Editing a nanobody against the ATP-cone domain of NrdR

The target was the ATP-cone domain of the transcriptional repressor NrdR from Desulfatibacillum aliphaticivorans. Its site was a mostly helical surface where acidic and polar side chains lay beside hydrophobic ones.

Target sequence: LVIIKKDGRREVFNGEKVRAGMLRACEKRNISVHVIDEFIEQLERDLRETGEKEVPSHQVGEAIMNKLHELDDVAYVRFASVYREFKHVND

Starting nanobody: EVQLVESGGGLVQPGGSLRLSCVGSGRISSIRAMGWYRQAPGQEPEFLARIYNTGIINYADSVKGRFTISRDLAKSTVYLQMDYLKPEDTAVYYCNARFKGTSDTAWGQGTQVTVSS

Predicted complex (target, then binder):
Amino acid sequence: LVIIKKDGRREVFNGEKVRAGMLRACEKRNISVHVIDEFIEQLERDLRETGEKEVPSHQVGEAIMNKLHELDDVAYVRFASVYREFKHVND
Amino acid sequence: EVQLVESGGGLVQPGGSLRLSCVGSGRISSIRAMGWYRQAPGQEPEFLARIYNTGIINYADSVKGRFTISRDLAKSTVYLQMDYLKPEDTAVYYCNARFKGTSDTAWGQGTQVTVSS
Repeated sequence: LVIIKKDGRREVFNGEKVRAGMLRACEKRNISVHVIDEFIEQLERDLRETGEKEVPSHQVGEAIMNKLHELDDVAYVRFASVYREFKHVND
Repeated sequence: EVQLVESGGGLVQPGGSLRLSCVGSGRISSIRAMGWYRQAPGQEPEFLARIYNTGIINYADSVKGRFTISRDLAKSTVYLQMDYLKPEDTAVYYCNARFKGTSDTAWGQGTQVTVSS
């Protein structure tokens, strides 16, 4: 599965990178690692079920932000700030 | 038990647009994904689009660029925006839900979309 950046660059989907980013956003928050792991498993399953070989990076980012917003407003803001800067630089 | 109710179907001229709605009720927390299919007389049902709880979206190639799926989580509602409609889009449109932890699905009653001059 390949992630397509808005600028056309391609990157192989890496569940461990997603996990690391989410754990960093949740640092010093009372959020179980099991909740993060369950989400990543669900995300990977959903992506696999689409049957697509390529997926826009913004879909993955929005999925992560939606989950963090459900879990904790501080984690959400922390991730959104980094995600927005990353997206802006690579757009 | 989950119930799905579609609305927004009707008669539209070629080139026109329609927005379908699907409202879920009942045990909606068990829903993993919601989507749209259609079936024209004498044809097999055709998958159109699906949106997962994660926010991942999948479209059939036949409707990419013309149809857009979206949702309102607070209302447990999924929408299908259909643009640039053609006579070939004439069909009954069904809402479908997939559930967590099972292969079971639920279907709405369908809403007729007719594209004609």

Numbering runs sequentially along each chain, not by an antibody scheme. The site included the target's acidic D46, E49 and E52, polar Q42, T50, H58 and Q59, and hydrophobic F39, L43 and L47. Each trial edited the parent sequence, meaning the best nanobody so far, and was compared with it. All structures and changes in binding described here were predicted, not measured.

Trial 1 was R32T+Y52D. R32, in CDR1, formed salt bridges with the target's D46 and E49 but lay against its like-charged R45. Y52, in CDR2, touched D46 and hydrogen-bonded to E49. Predicted affinity fell sharply, and no reliable pose emerged. Removing a positive charge and adding a negative one beside these carboxylates probably created repulsion.

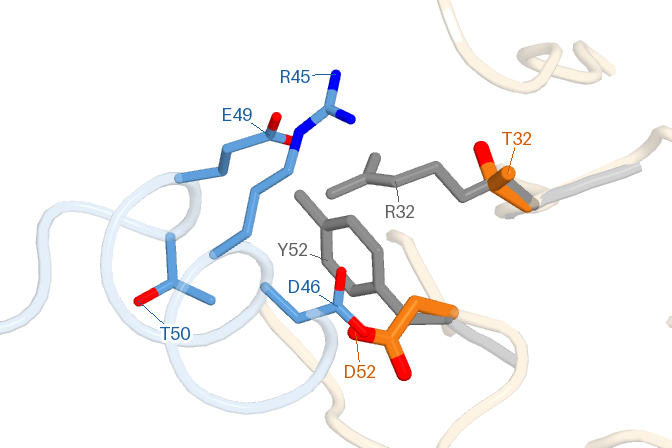
R32T+Y52D overlaid on the parent's pose near the target's R45, D46 and E49, with old side chains gray, new ones orange and target residues blue. Each close-up shows one of several predicted models, with close polar atoms joined by dashes; some don't hold up in repeat predictions, and the text doesn't count them.

Trial 2, R32G+I56Y+I57L, changed the same arginine and two CDR2 residues. I56 nestled against the target's L43, D46, L47 and Q59, while I57 hydrogen-bonded to Q59 through its backbone. The edits were predicted to destabilize the complex greatly, leaving its geometry uncertain. Tyrosine may have been too large for the space at 56, and glycine offered nothing to replace the salt bridges.

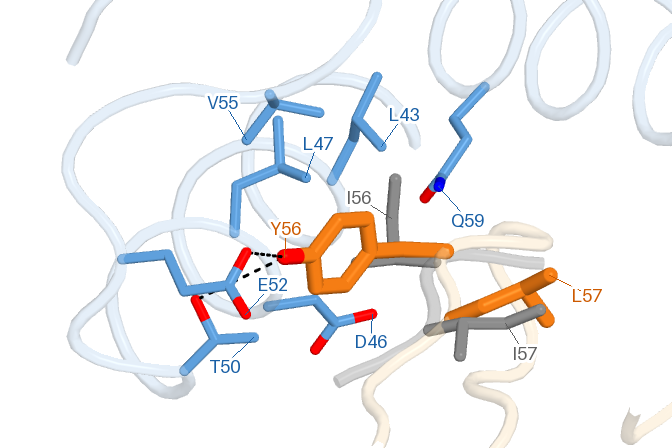
I56Y+I57L near the target's L43, L47 and Q59.

Trial 3 moved to CDR3 with R98Q+G101Y. R98 formed a salt bridge with the target's E49, and G101 had no lasting contact. Predicted affinity was essentially unchanged. Q98 only grazed E49 and Y101 found no regular partner, suggesting that this salt bridge contributed little.

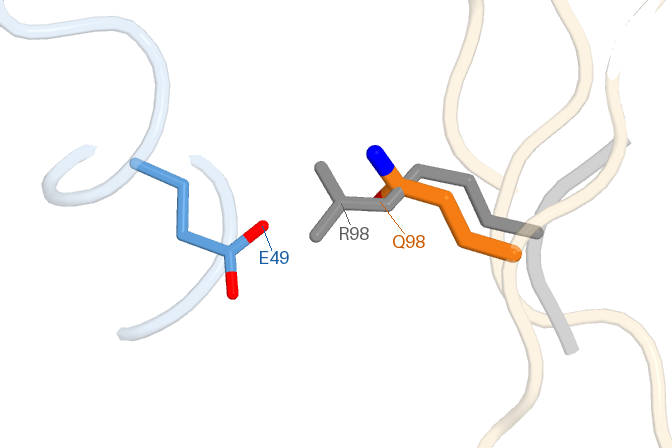
R98Q beside the target's E49.

Trial 4, R32Y+I57L, replaced the arginine lying among the target's R45, D46 and E49, and the isoleucine whose backbone met Q59. Predicted affinity rose, and this became the parent sequence. Y32 lay against E49 and hydrogen-bonded to it, L57 kept the backbone bond, and Y52 gained contact with the target's T50. Tyrosine plausibly engaged the acid without repelling R45, though neither edit was tested alone.

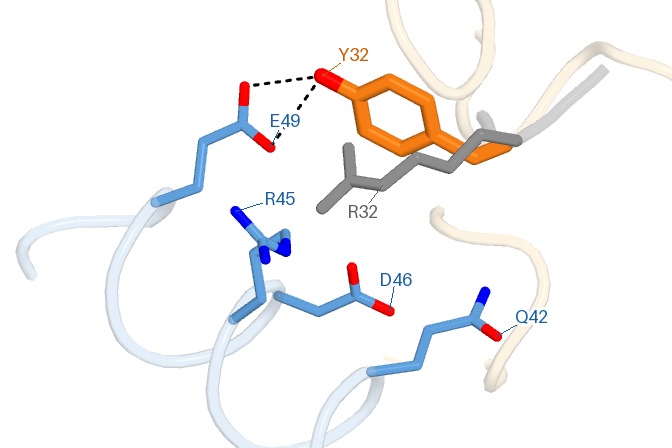
R32Y near the target's R45, D46 and E49.

In trial 5, Y32I+Y52R+L57I removed both tyrosines bonded to the target's E49 and restored isoleucine beside Q59. Predicted affinity dropped steeply, with no dependable placement of the nanobody. Arginine's charge might seem suited to this acidic patch, but it apparently could not make up for the lost rings.

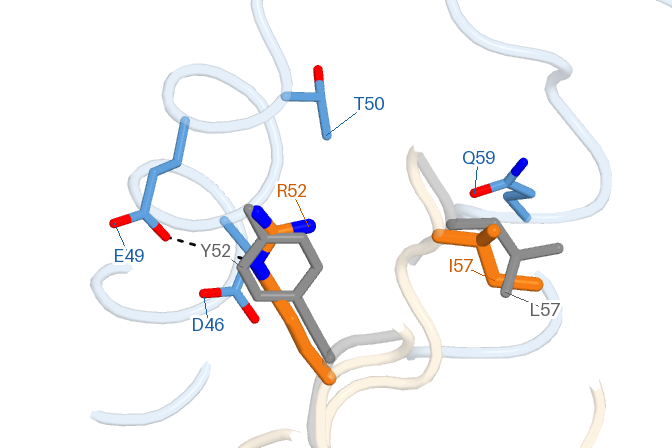
Y52R+L57I near the target's D46, E49 and Q59.

Trial 6 was Y52R+I56N. Y52 covered the target's D46, E49 and T50, and I56 reached its L43 and L47. The pair was predicted to destabilize the complex severely, and the binding mode was unresolved. Polar asparagine was probably a poor neighbor for leucines, compounding the loss of the ring.

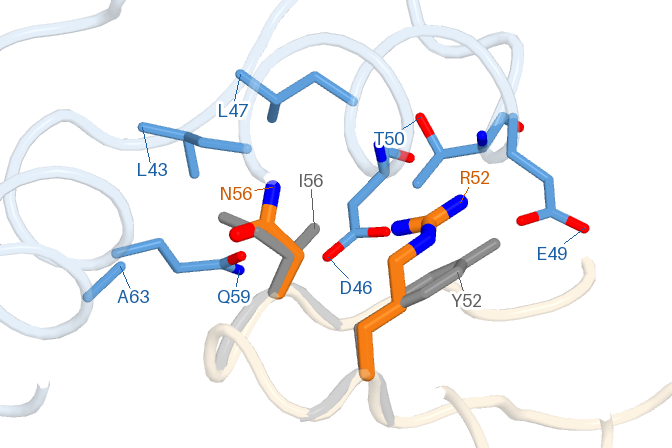
Y52R+I56N overlaid on the parent's pose near the target's L43, L47 and E49.

Trial 7, Y52F+I56N, edited the same positions, removing only the hydroxyl from the ring beside the target's E49. Again predicted affinity fell a long way, without a trustworthy pose. Keeping the ring was not enough, which implicated the asparagine, the missing hydrogen bond or both.

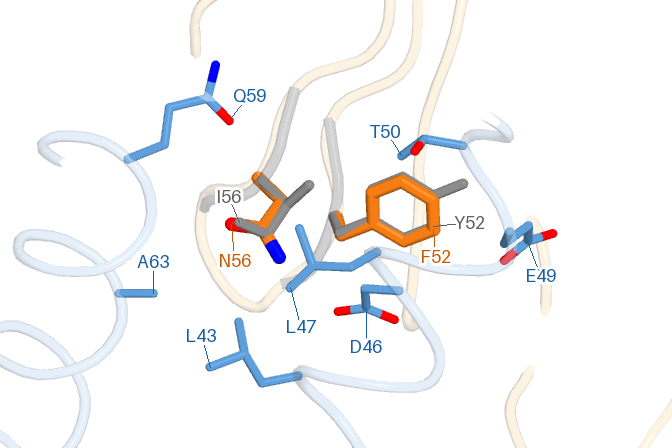
Y52F+I56N overlaid on the parent's pose near the target's L43, L47 and E49.

Trial 8 changed CDR2 with N53K+N58D+Y59F. N53 and Y59 brushed the target's Q42 and E52, respectively, while N58 rested on T50 and hydrogen-bonded to its backbone. Predicted affinity fell. K53 hardly reached D46, and F59 had no consistent contact. D58 still touched T50 but lost the hydrogen bond and brought a negative charge near E52, a likely penalty.

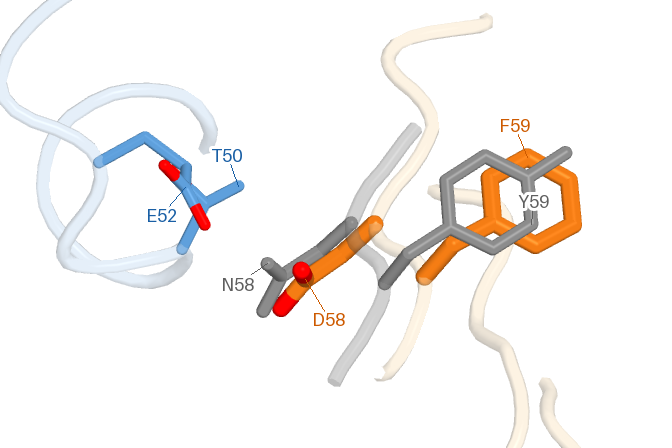
N58D+Y59F near the target's T50 and E52.

Trial 9, Y32V+Y52A+I56V, shrank both tyrosines at the target's E49 and the isoleucine against L43 and L47. A large fall in predicted affinity followed, and no convincing complex was modelled. The smaller side chains presumably left gaps, and none could donate a hydrogen bond.

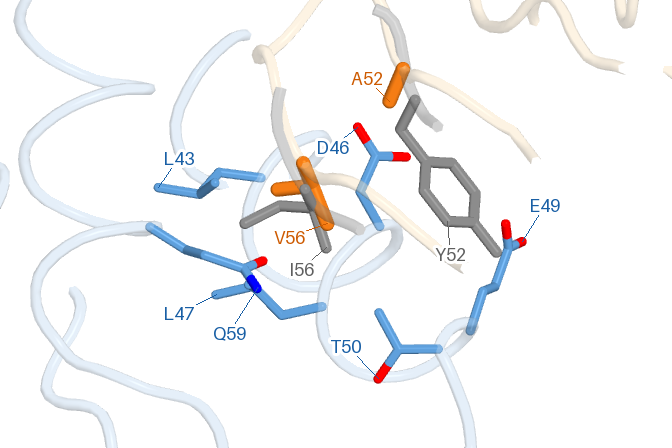
Y52A+I56V near the target's L43, L47 and E49.

Trial 10 was Y52W+L57Y+N58A. Y52 bonded to the target's E49, L57 to Q59 through its own backbone, and N58 to the backbone of T50. These edits were predicted to stabilize the complex and were carried forward. W52 preserved the tyrosine's contacts, including the hydrogen bond, which its indole NH can donate. Y57 kept the backbone bond, leaned on Q59 and hydrogen-bonded to the target's H58. A58 still touched T50, and the binder's T54 gained packing against D46. The broader aromatic surfaces probably outweighed the hydrogen bond lost at 58, although the credit could not be divided.

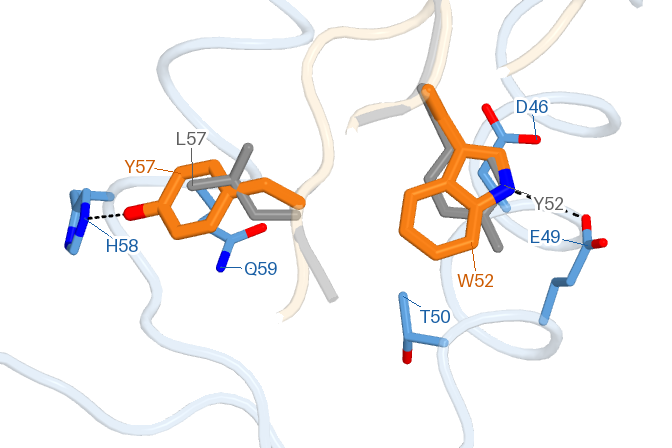
Y52W+L57Y near the target's E49, H58 and Q59.

Trial 11 was T54H+Y57N. T54, in CDR2, sat against the target's F39 and Q42 and hydrogen-bonded to D46, while Y57 engaged H58 and Q59. Predicted affinity fell heavily, and the nanobody could not be placed with confidence. Histidine may have crowded the threonine's niche, while asparagine lacked tyrosine's reach.

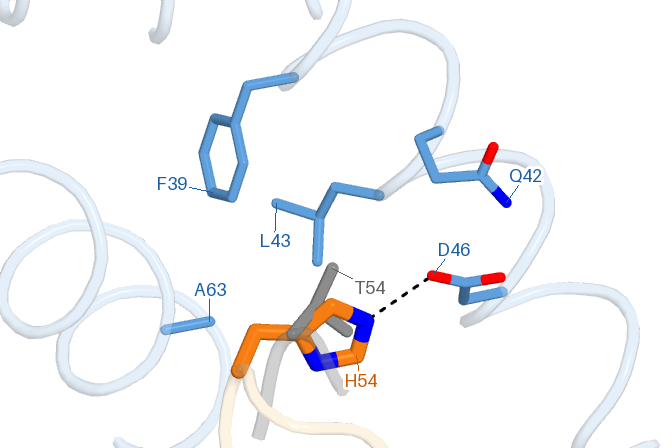
T54H near the target's F39, Q42 and D46.

Trial 12, I56T+Y57E, altered the isoleucine against the target's leucines and the tyrosine against H58 and Q59. The variant was predicted to destabilize the complex strongly and had no well-defined pose. Threonine likely weakened the hydrophobic contact, and glutamate traded a ring for negative charge near an already acidic surface.

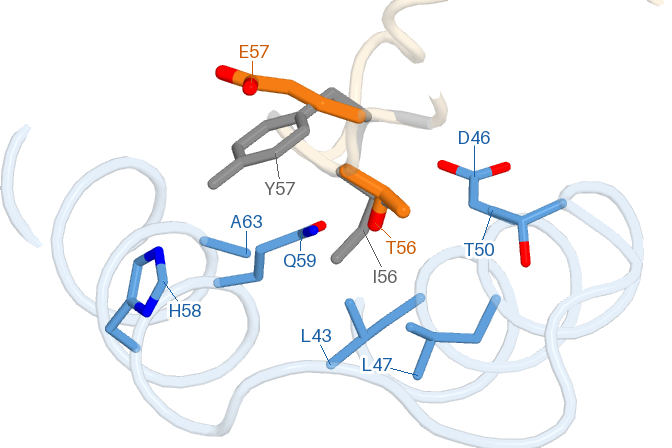
I56T+Y57E overlaid on the parent's pose near the target's L47, H58 and Q59.

Trial 13 combined W52R+T54L+I56L. The old residues bonded to the target's E49, bonded to D46 and packed against L43 and L47, respectively. The loss of predicted affinity was large, and the pose was uncertain. Leucine at 56 was a conservative change, but the accompanying loss of a ring and a hydroxyl may have hidden its effect.

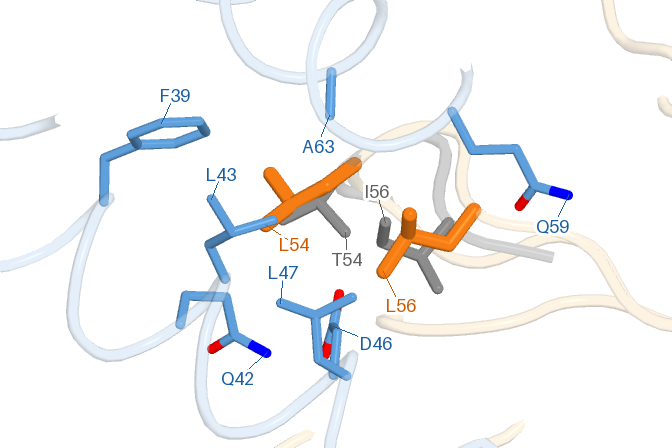
T54L+I56L near the target's F39, L43, D46 and L47.

Trial 14, Y32N+W52I+R98K, changed the tyrosine, tryptophan and arginine that converged on the target's E49. Predicted affinity plunged, leaving no credible arrangement to inspect. Since R98 had been replaced with little effect in trial 3, the missing aromatics were the likelier cause.

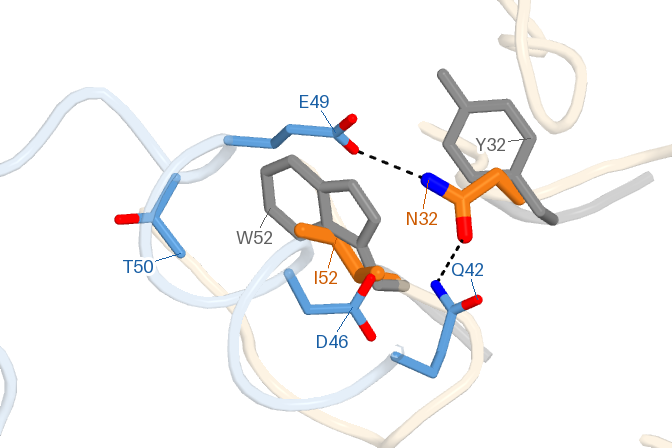
Y32N+W52I near the target's D46, E49 and T50.

In trial 15, W52H+T54I replaced the residues hydrogen-bonded to the target's E49 and D46. This was predicted to destabilize the complex markedly, and no clear pose was found. Histidine offered a smaller ring, and isoleucine kept threonine's branching without its hydroxyl, so both packing and bonding may have suffered.

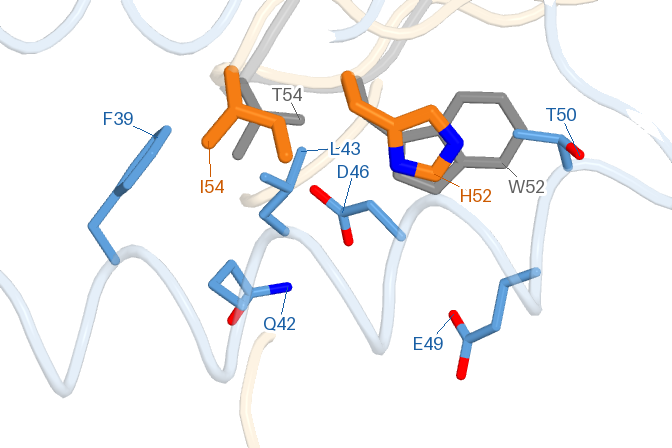
W52H+T54I near the target's Q42, D46 and E49.

Trial 16 was W52F+Y57I, exchanging the rings over the target's D46, E49 and T50 and beside H58 and Q59. Predicted affinity declined. F52 kept the packing but could not hydrogen-bond to E49, and I57 retained only the backbone bond to Q59. These losses seemingly outweighed a regained salt bridge between the framework's K64 and the target's E52. That a pose survived with phenylalanine cast further suspicion on I56N in trial 7, albeit in a different parent.

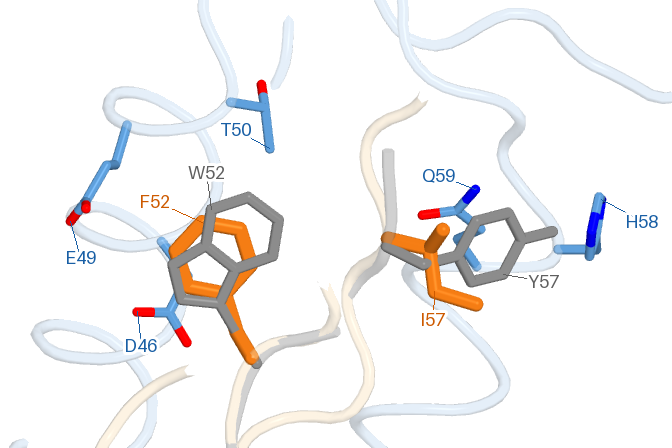
W52F+Y57I near the target's E49, H58 and Q59.

Trial 17, Y32R+W52R+I56S, replaced both aromatics at the target's E49 and the isoleucine at L43 and L47. Predicted affinity fell drastically, and the docking was unreliable. Added positive charge apparently did not compensate for lost packing, with serine too small and polar to cover the leucines.

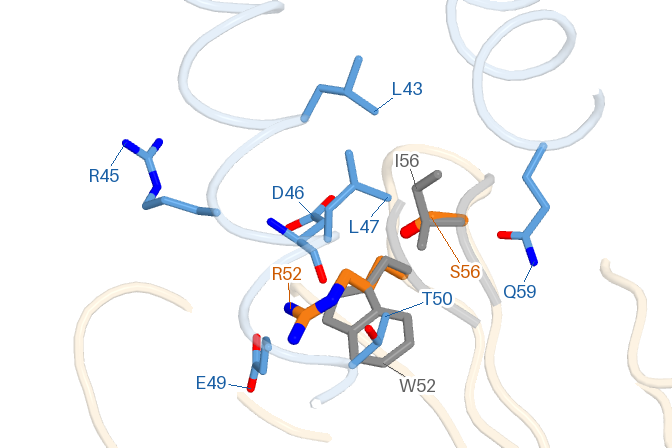
W52R+I56S overlaid on the parent's pose near the target's L43, L47 and E49.

Trial 18, N53S+T105E, changed a CDR2 residue and a CDR3 residue, neither in regular contact with the target. Predicted affinity rose, and both edits were kept. S53 skimmed the target's Q42 and D46, E105 stayed out of steady contact, and the binder's T54 gained a backbone hydrogen bond to D46. Serine may have let the loop settle closer, but the edited residues' own contacts did not explain the gain.

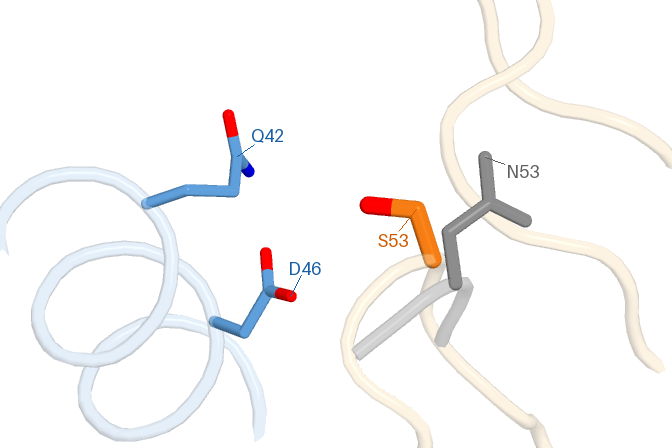
N53S near the target's Q42 and D46.

That variant was the best overall, carrying R32Y+Y52W+N53S+I57Y+N58A+T105E relative to the start. Its predicted affinity was far higher than the starting design's, and its interface was modelled with moderate confidence.

Final nanobody: EVQLVESGGGLVQPGGSLRLSCVGSGRISSIYAMGWYRQAPGQEPEFLARIWSTGIYAYADSVKGRFTISRDLAKSTVYLQMDYLKPEDTAVYYCNARFKGTSDEAWGQGTQVTVSS

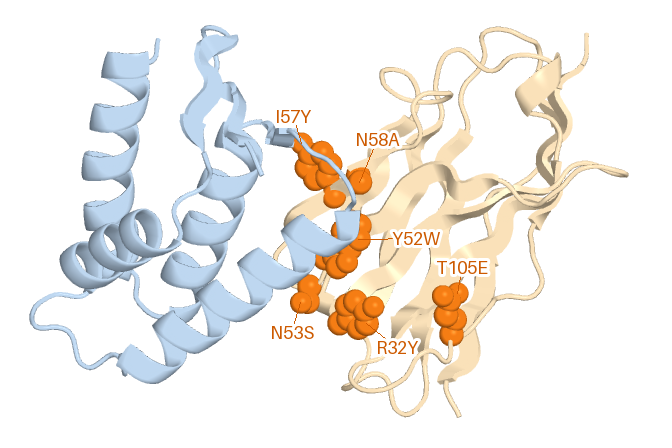
The final complex, with the target pale blue, the binder pale orange and side chains that differ from the start as orange spheres.

For this target, the predictions favored an interface carried by CDR2 with help from position 32. They favored aromatic hydrogen-bond donors around the target's E49: tyrosine at binder position 32 and tryptophan or tyrosine at 52. Position 54 suited a small hydroxyl-bearing threonine, bonded to the target's D46 beside F39 and Q42, and 56 suited isoleucine against L43 and L47. Every variant that altered 54 or 56 fared much worse, though always alongside other edits.

At binder position 57, the backbone bond to the target's Q59 tolerated several side chains, and tyrosine added packing, although its bond to H58 was not evident in the final model. Small residues served at 53 and 58, while the salt bridge from the binder's R98 appeared dispensable. The predictions argued against nonaromatic residues at 52, even arginine, against polar or bulky ones at 56, and against negative charge facing the target's D46, E49 or E52.